Researcher: A leucine sits on a helical stretch of the target, just beyond a proline and among alanines, with arginines toward either end. The protein is an EthD domain-containing protein from Pseudomonadota, and the design is an 84-residue minibinder.

Target sequence: MLKMTMLVRRLPSLDHDEFDRYWREAHGPLVTRLALPLRIRRYVQTTVDAGDPVQDALRQARGTLAVDFDGLGELWWDSLDDYRAVRSTPEGLAAVAEVTADERRFVDLSRSCLWFGIERPMIG

Starting binder: DDEEDEEDEEDEEELAYYRNKEDALEFAALAIKNVVYNTDMNRDEKKELMKKLIEYYAKNKGLSEKSRKLLIFIMNKTLRGLRQ

Computed backbone of the complex, before any changes:
Amino acid sequence: MLKMTMLVRRLPSLDHDEFDRYWREAHGPLVTRLALPLRIRRYVQTTVDAGDPVQDALRQARGTLAVDFDGLGELWWDSLDDYRAVRSTPEGLAAVAEVTADERRFVDLSRSCLWFGIERPMIG
Amino acid sequence: DDEEDEEDEEDEEELAYYRNKEDALEFAALAIKNVVYNTDMNRDEKKELMKKLIEYYAKNKGLSEKSRKLLIFIMNKTLRGLRQ
Repeated sequence: MLKMTMLVRRLPSLDHDEFDRYWREAHGPLVTRLALPLRIRRYVQTTVDAGDPVQDALRQARGTLAVDFDGLGELWWDSLDDYRAVRSTPEGLAAVAEVTADERRFVDLSRSCLWFGIERPMIG
Repeated sequence: DDEEDEEDEEDEEELAYYRNKEDALEFAALAIKNVVYNTDMNRDEKKELMKKLIEYYAKNKGLSEKSRKLLIFIMNKTLRGLRQ
């Protein structure tokens, strides 16, 4: 399967709760309604749990950087060919346009990034 | 020649309402842009897909005749730019 991960930073005009609510309640349902023309097999939103003392202790123990983003969006397709096929039809292109236009309502794209990956399941 | 530039101060809520009524134009323009960046298609294939896309919006998404004409203009200008 093909996986796309997006590291998301919110628009400067939104606080974290506004960002989380829009993502969960507006953007998520939109993507879900368009899953068939988008050929999306799975979609997961993961928000950063700010202020968790166990998480802070873990970061300190491991010596990692503090989190400076708001969440991860993860999407799966059966293959890169399925991803490409979406972009070869009017219906697929229309679905992409709607989702990407909505993204600009809550995501600061200039401070976000995305990448394709192949999962290597090690446990489960 | 009207130099009327004063009607810009509308309520944010009113502007959002009017923008939503033009969603089909905005979405169609974005979809055309996505065809431009497709690396698997030559210019003729892009043109044919863009034409189908405009027809799709006109038939299924409430694209107005004024907006259809504008999108055909944008399509032709965009395709000409690809030869430069």

How does the binder meet that leucine?

Modeller: It is the target's Leu93, contacted by the binder's Ala31 and Val35 from helix 2, and Leu49 and Leu53 from helix 3. All structures here are computed, as are the binding outcomes judged from them; nothing is measured. Residues we discuss from Arg84 to Arg105 are the target's, and lower numbers are the binder's. Each trial is compared with the template, the best design so far.

Researcher: I'm curious whether L30Y, D40Y and Y57M leave the target bound more firmly than the starting template does.

Modeller: No, far less firmly, by prediction. In the binder, Tyr30 adds contact with Thr100 and a hydrogen bond to Arg104. But Tyr40 cannot keep aspartate's salt bridge to the target's Arg84, and Met57 only grazes Ala94, where tyrosine packed. Those losses may outweigh the gains.

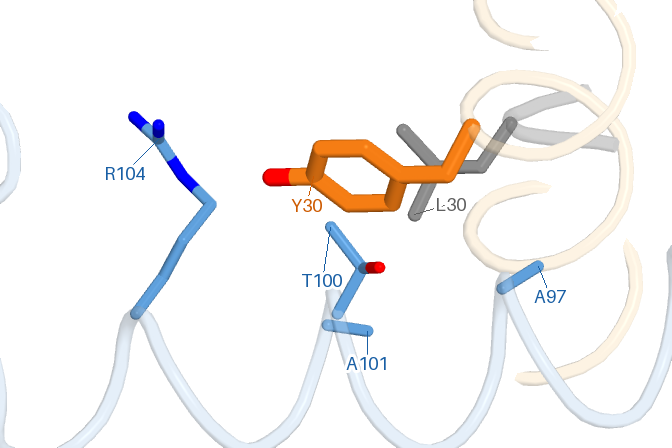
L30Y beside target Ala97, Thr100, Ala101 and Arg104, with the old side chain gray, the new one orange and target residues blue. Dashes in these pictures mark polar contacts in a single prediction; the discussion ignores those that don't recur across predictions.

Researcher: True or false: with F27Y, Y57F and I74V, the design no longer binds as well as the template.

Modeller: False; it is predicted to bind about as well, and the template stays. Binder Tyr27 keeps Ala101 but loses Ala97 and Glu98, while Glu26 gains a salt bridge to the target's Arg104, perhaps compensating. Phe57 covers Ala94 as tyrosine did, and position 74 makes no lasting contact.

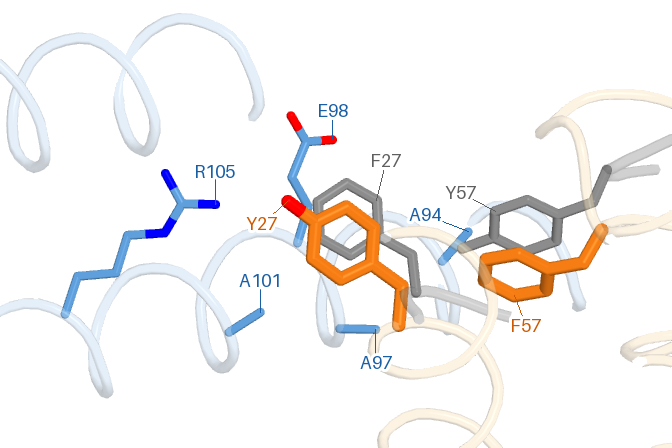
F27Y and Y57F with target Ala94, Ala97, Glu98, Ala101 and Arg105.

Researcher: Gain, loss or no change from N34L, L49I and L53A?

Modeller: A large predicted loss, with no reliable placement of the binder. In the template, Asn34 only brushes the target, but Leu49 spans Ser88, Thr89, Pro90 and Leu93, and Leu53 covers Pro90 and Leu93. Reshaping one leucine and truncating the other plausibly undoes this hydrophobic cluster.

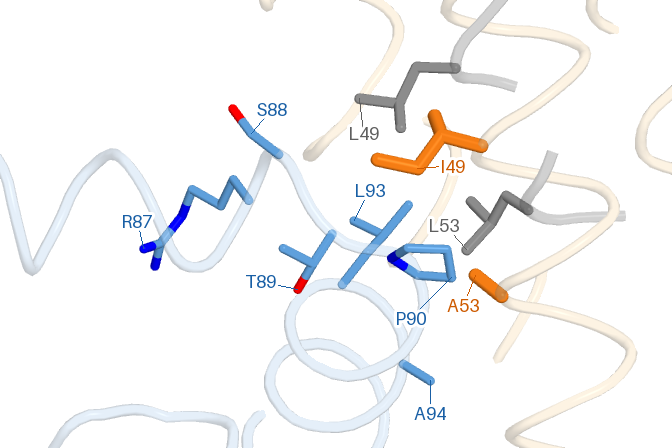
L49I and L53A near target Ser88, Thr89, Pro90 and Leu93.

Researcher: Sort E26H, L49M and K52P into a bin: stronger binder, weaker binder or no change.

Modeller: A much weaker binder, as modelled. Binder Met49 keeps Ser88 and Leu93 but loses Thr89 and Pro90. Ala31 leaves Leu93, Met41 leaves Ser88, and Asp40's salt bridge breaks. His26 makes no steady contact. Pro52 lacks a backbone amide hydrogen and may distort helix 3, which could explain such scattered losses.

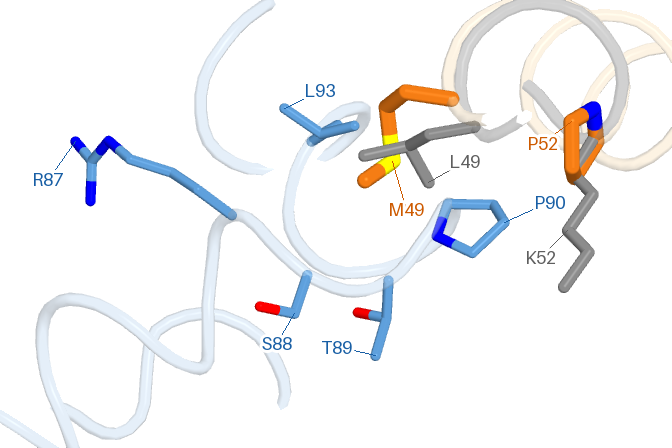
L49M and K52P beside target Ser88, Thr89, Pro90 and Leu93.

Researcher: Do L15G, F27M and Y57F improve recognition of the target?

Modeller: Yes, predicted recognition improves, and all three enter the template. Binder Met27 keeps Ala97 and Glu98 but releases Ala101, Phe57 stays on Ala94, and loop position 15 remains out of contact. Salt bridges appear from binder Asp23 to Arg105 and from Glu26 to Arg104. Flexible methionine may let helix 2 settle near those arginines, though no edit is isolated.

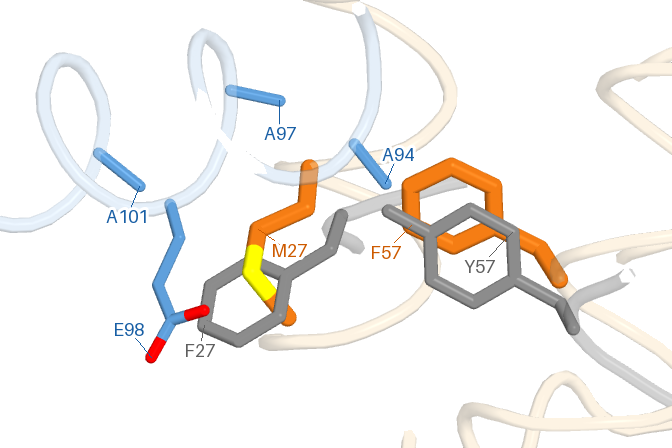
F27M and Y57F against target Ala94, Ala97, Glu98 and Ala101.

Researcher: Which better describes the L30E, V35I and D40S variant: stronger than the template, or weaker?

Modeller: Weaker, in the prediction. Binder Glu30 gains a salt bridge to Arg104 and a hydrogen bond to Thr100, but gives up leucine's packing on Ala101. Ile35 still meets Leu93. Short, neutral Ser40 loses the Arg84 salt bridge, and Met41 slips off Ser88. The new polar contacts apparently fail to repay these losses.

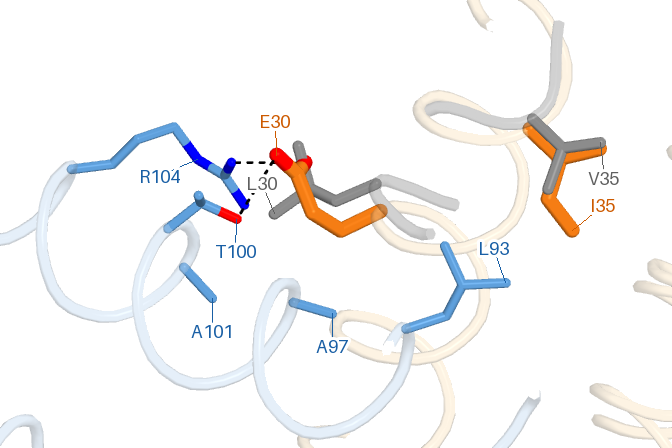
L30E and V35I with target Leu93, Ala97, Thr100, Ala101 and Arg104.

Researcher: Would E12H, E26Y and N34E hold the target more firmly?

Modeller: No, the expected hold is about the same, so none is kept. Binder Glu34 pairs with Arg87 and packs against Leu93 and Val96, all of which asparagine merely brushed. However, Tyr26 cannot form the Arg104 salt bridge, and Asp23 loses Arg105. His12 makes no steady contact. Gains and losses may cancel.

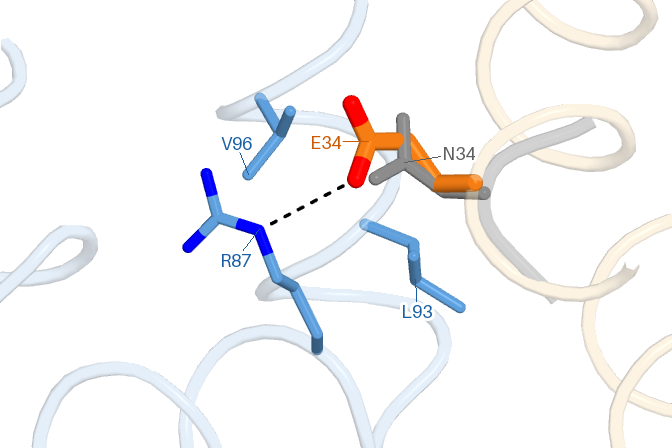
N34E beside target Arg87, Leu93 and Val96.

Researcher: True or false: M41Y, Y56M and F57W leave the design binding less well than the template.

Modeller: True, it is predicted to bind far less well. Binder Tyr41 trades packing on Ser88 for a hydrogen bond to the backbone of Arg87. Met56 keeps Pro90 and Glu91 but loses Ala94, while Trp57 extends from Ala94 to Ala97. Leu49 also leaves Ser88. The bulkier rings may unsettle the fit, and methionine lacks tyrosine's flat face.

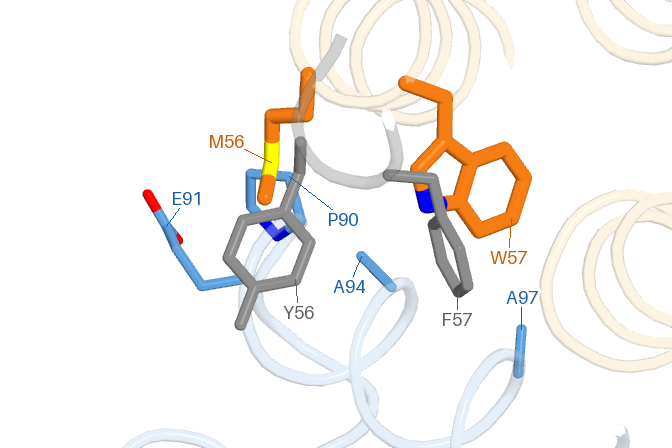
Y56M and F57W near target Pro90, Glu91, Ala94 and Ala97, with the old binder laid onto the new pose.

Researcher: Is it gain, loss or no change with M27A, A31Q and L53M?

Modeller: A heavy predicted loss, and the binding position becomes uncertain. Binder Ala27 probably cannot reach Ala97 and Glu98 as methionine did. Gln31 puts a larger, polar group where alanine met Leu93, and Met53 reshapes the cover over Pro90 and Leu93. Any of these could contribute.

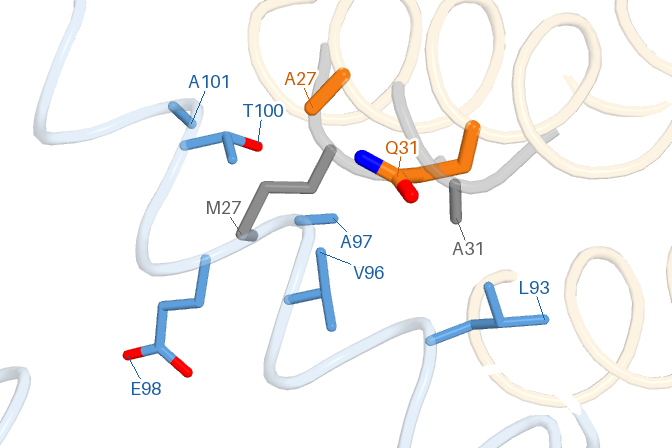
M27A and A31Q near target Leu93, Val96, Ala97 and Glu98, with the variant laid onto the earlier design's pose.

Researcher: Where do E12H, N34E and T39P belong: stronger, weaker or unchanged?

Modeller: Stronger, by prediction, and all three join the template. Binder Glu34 again pairs its carboxylate with Arg87 and lays its carbon chain against Leu93 and Val96, though Leu30 loses Ala97. Neither His12 nor Pro39 holds a contact; Thr39 had only grazed Arg84. The difference from the earlier Glu34 trial could come from keeping Glu26, from proline stiffening the loop, or both.

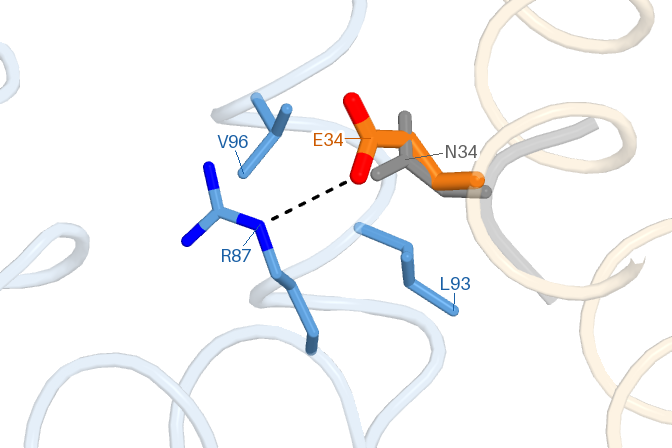
N34E with target Arg87, Leu93 and Val96.

Researcher: Is the target better recognized with L30A, A31R and K52V?

Modeller: No, computed recognition worsens sharply, and no dependable complex emerges. Binder Ala30 removes most of the side chain that met Ala101 and Arg104. Arg31 brings bulk and charge to alanine's place against Leu93, probably a poor match. Lys52 hardly touched Pro90, though valine there may weaken the helix.

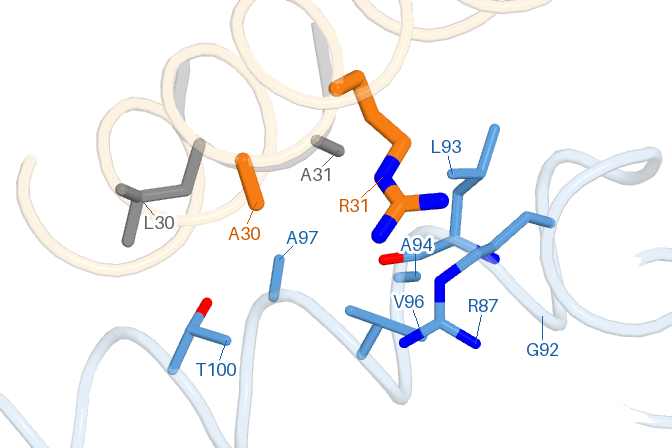
L30A and A31R near target Arg87, Leu93, Val96, Ala97 and Thr100, with the variant laid onto the earlier design's pose.

Researcher: Do A29I, I32V and L53V make a stronger binder or a weaker one?

Modeller: Neither; predicted binding is about equivalent, and the template stands. Binder positions 29 and 32 have no lasting target contact before or after. Val53 still covers Pro90 and Leu93, and Leu30 regains Ala97. A smaller branched hydrophobe seems sufficient at 53.

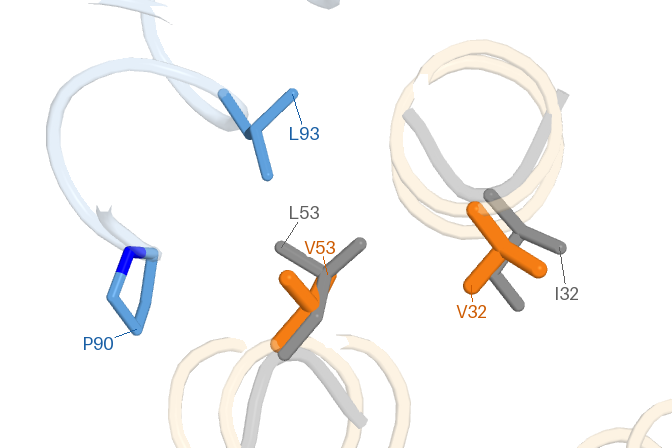
L53V and I32V with target Pro90 and Leu93.

Researcher: I'd like to know whether E26R, A31V and K52W tighten the hold on the target.

Modeller: No, the modelled hold is far looser. Binder Arg26 puts positive charge beside Arg104, where glutamate made a salt bridge. Trp52 packs on Pro90 and Glu91, but the binder shifts: Val31 and Val35 lose Leu93, and Glu34 loses Val96. Repulsion and extra bulk may both push helix 2 out of place.

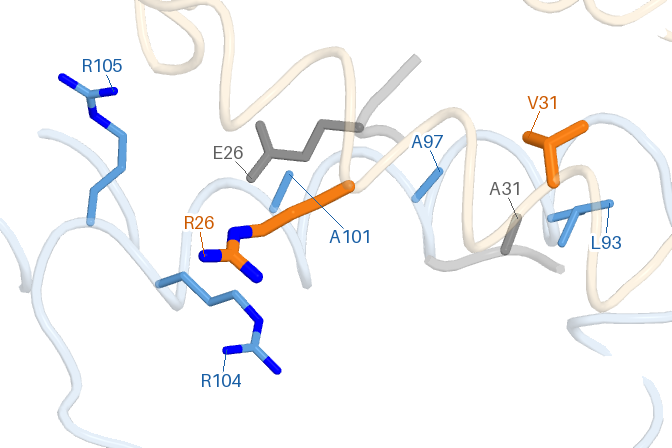
E26R and A31V near target Leu93, Ala97, Ala101, Arg104 and Arg105.

Researcher: True or false: E26Y, M27L and L30F fall short of the template.

Modeller: True, predicted binding is weaker. Binder Leu27 keeps methionine's partners, and Phe30 adds Ala97 and Thr100 to Ala101 and Arg104. Tyr26 keeps Ala101 but loses Arg104 and its salt bridge. The wider packing apparently does not replace that charge pair.

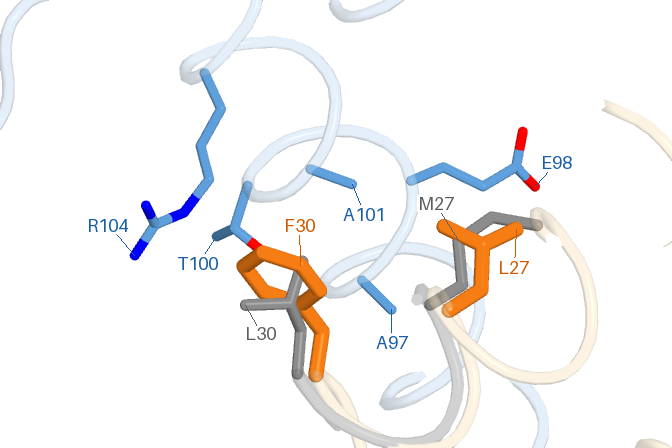
L30F and M27L against target Ala97, Glu98, Thr100, Ala101 and Arg104.

Researcher: A gain, a loss or no change for E26W, M41S and Y56F?

Modeller: A steep predicted loss, with no trustworthy binding arrangement. Binder Trp26 removes the charge facing Arg104 and adds bulk. Met41 only skimmed Arg87 and Ser88, and Phe56 retains the ring that covered Pro90, Glu91 and Ala94. The old contacts don't fully explain so large a drop.

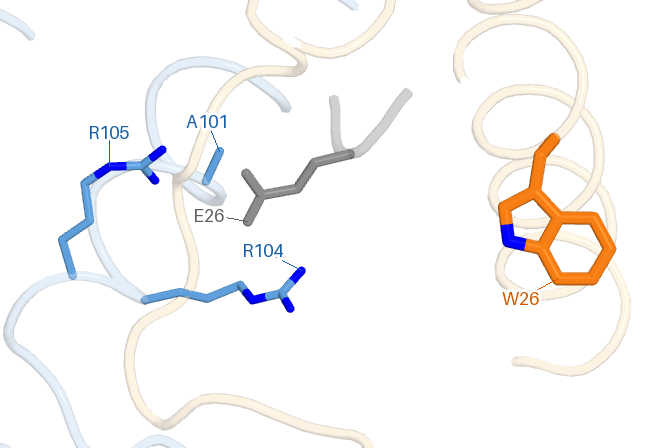
E26W near target Ala101, Arg104 and Arg105, with the variant laid onto the earlier design's pose.

Researcher: Which bin takes E26D, M27V and Y56K: stronger, weaker or no change?

Modeller: Much weaker, as computed. Binder Asp26 keeps the charge but loses steady contact, perhaps being too short. Val27 retains Ala97 and Glu98. Lys56 touches Pro90 and Ala94 but loses Glu91, despite their opposite charges. The binder moves, taking Ala31 off Leu93 and bringing Lys33 near the like-charged Arg104.

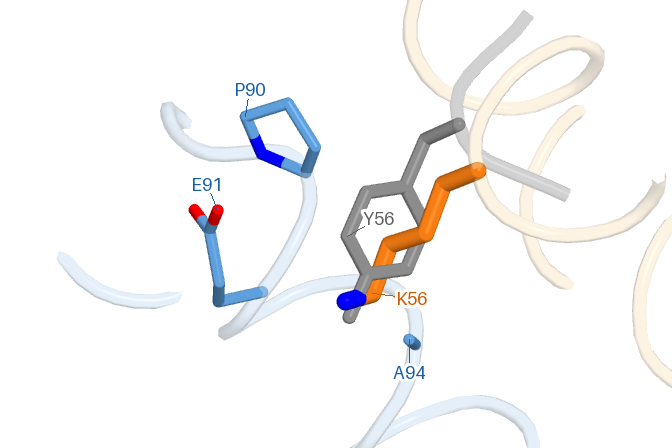
Y56K beside target Pro90, Glu91 and Ala94.

Researcher: Which design comes out best overall?

Modeller: The template carrying E12H, L15G, F27M, N34E, T39P and Y57F. It is predicted to bind better than the start, with a confidently modelled interface.

Final binder: DDEEDEEDEEDHEEGAYYRNKEDALEMAALAIKEVVYNPDMNRDEKKELMKKLIEYFAKNKGLSEKSRKLLIFIMNKTLRGLRQ

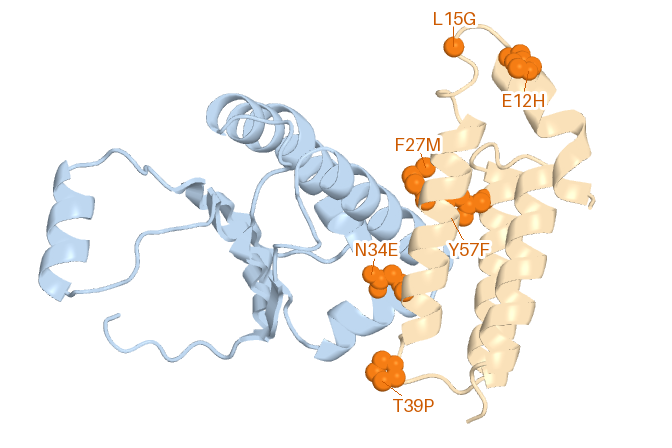
The whole final complex, with the target pale blue, the binder pale orange and side chains that differ from the start as orange spheres.

Researcher: What does this target want from a binder?

Modeller: The predictions favor a close hydrophobic fit flanked by acidic side chains, though the edits came in groups and each preference is an inference. Around the target's Pro90 and Leu93, that means small Ala31, aliphatic Val35 and Leu49, and leucine or valine at 53. Tyr56 and Phe57 lay aromatic rings over Ala94, while Met27 and Leu30 give medium-sized hydrophobic cover further along the helix.

The target's arginines are matched by binder acids: Asp40 for Arg84, Glu34 for Arg87, Glu26 for Arg104 and Asp23 for Arg105.

The predictions argue against enlarging Ala31, putting positive charge near Arg104, placing proline in helix 3, and replacing Leu30, Met41, Leu49 or Tyr56. Above all, they disfavor buying extra contact at the cost of an existing salt bridge or the fit around Leu93.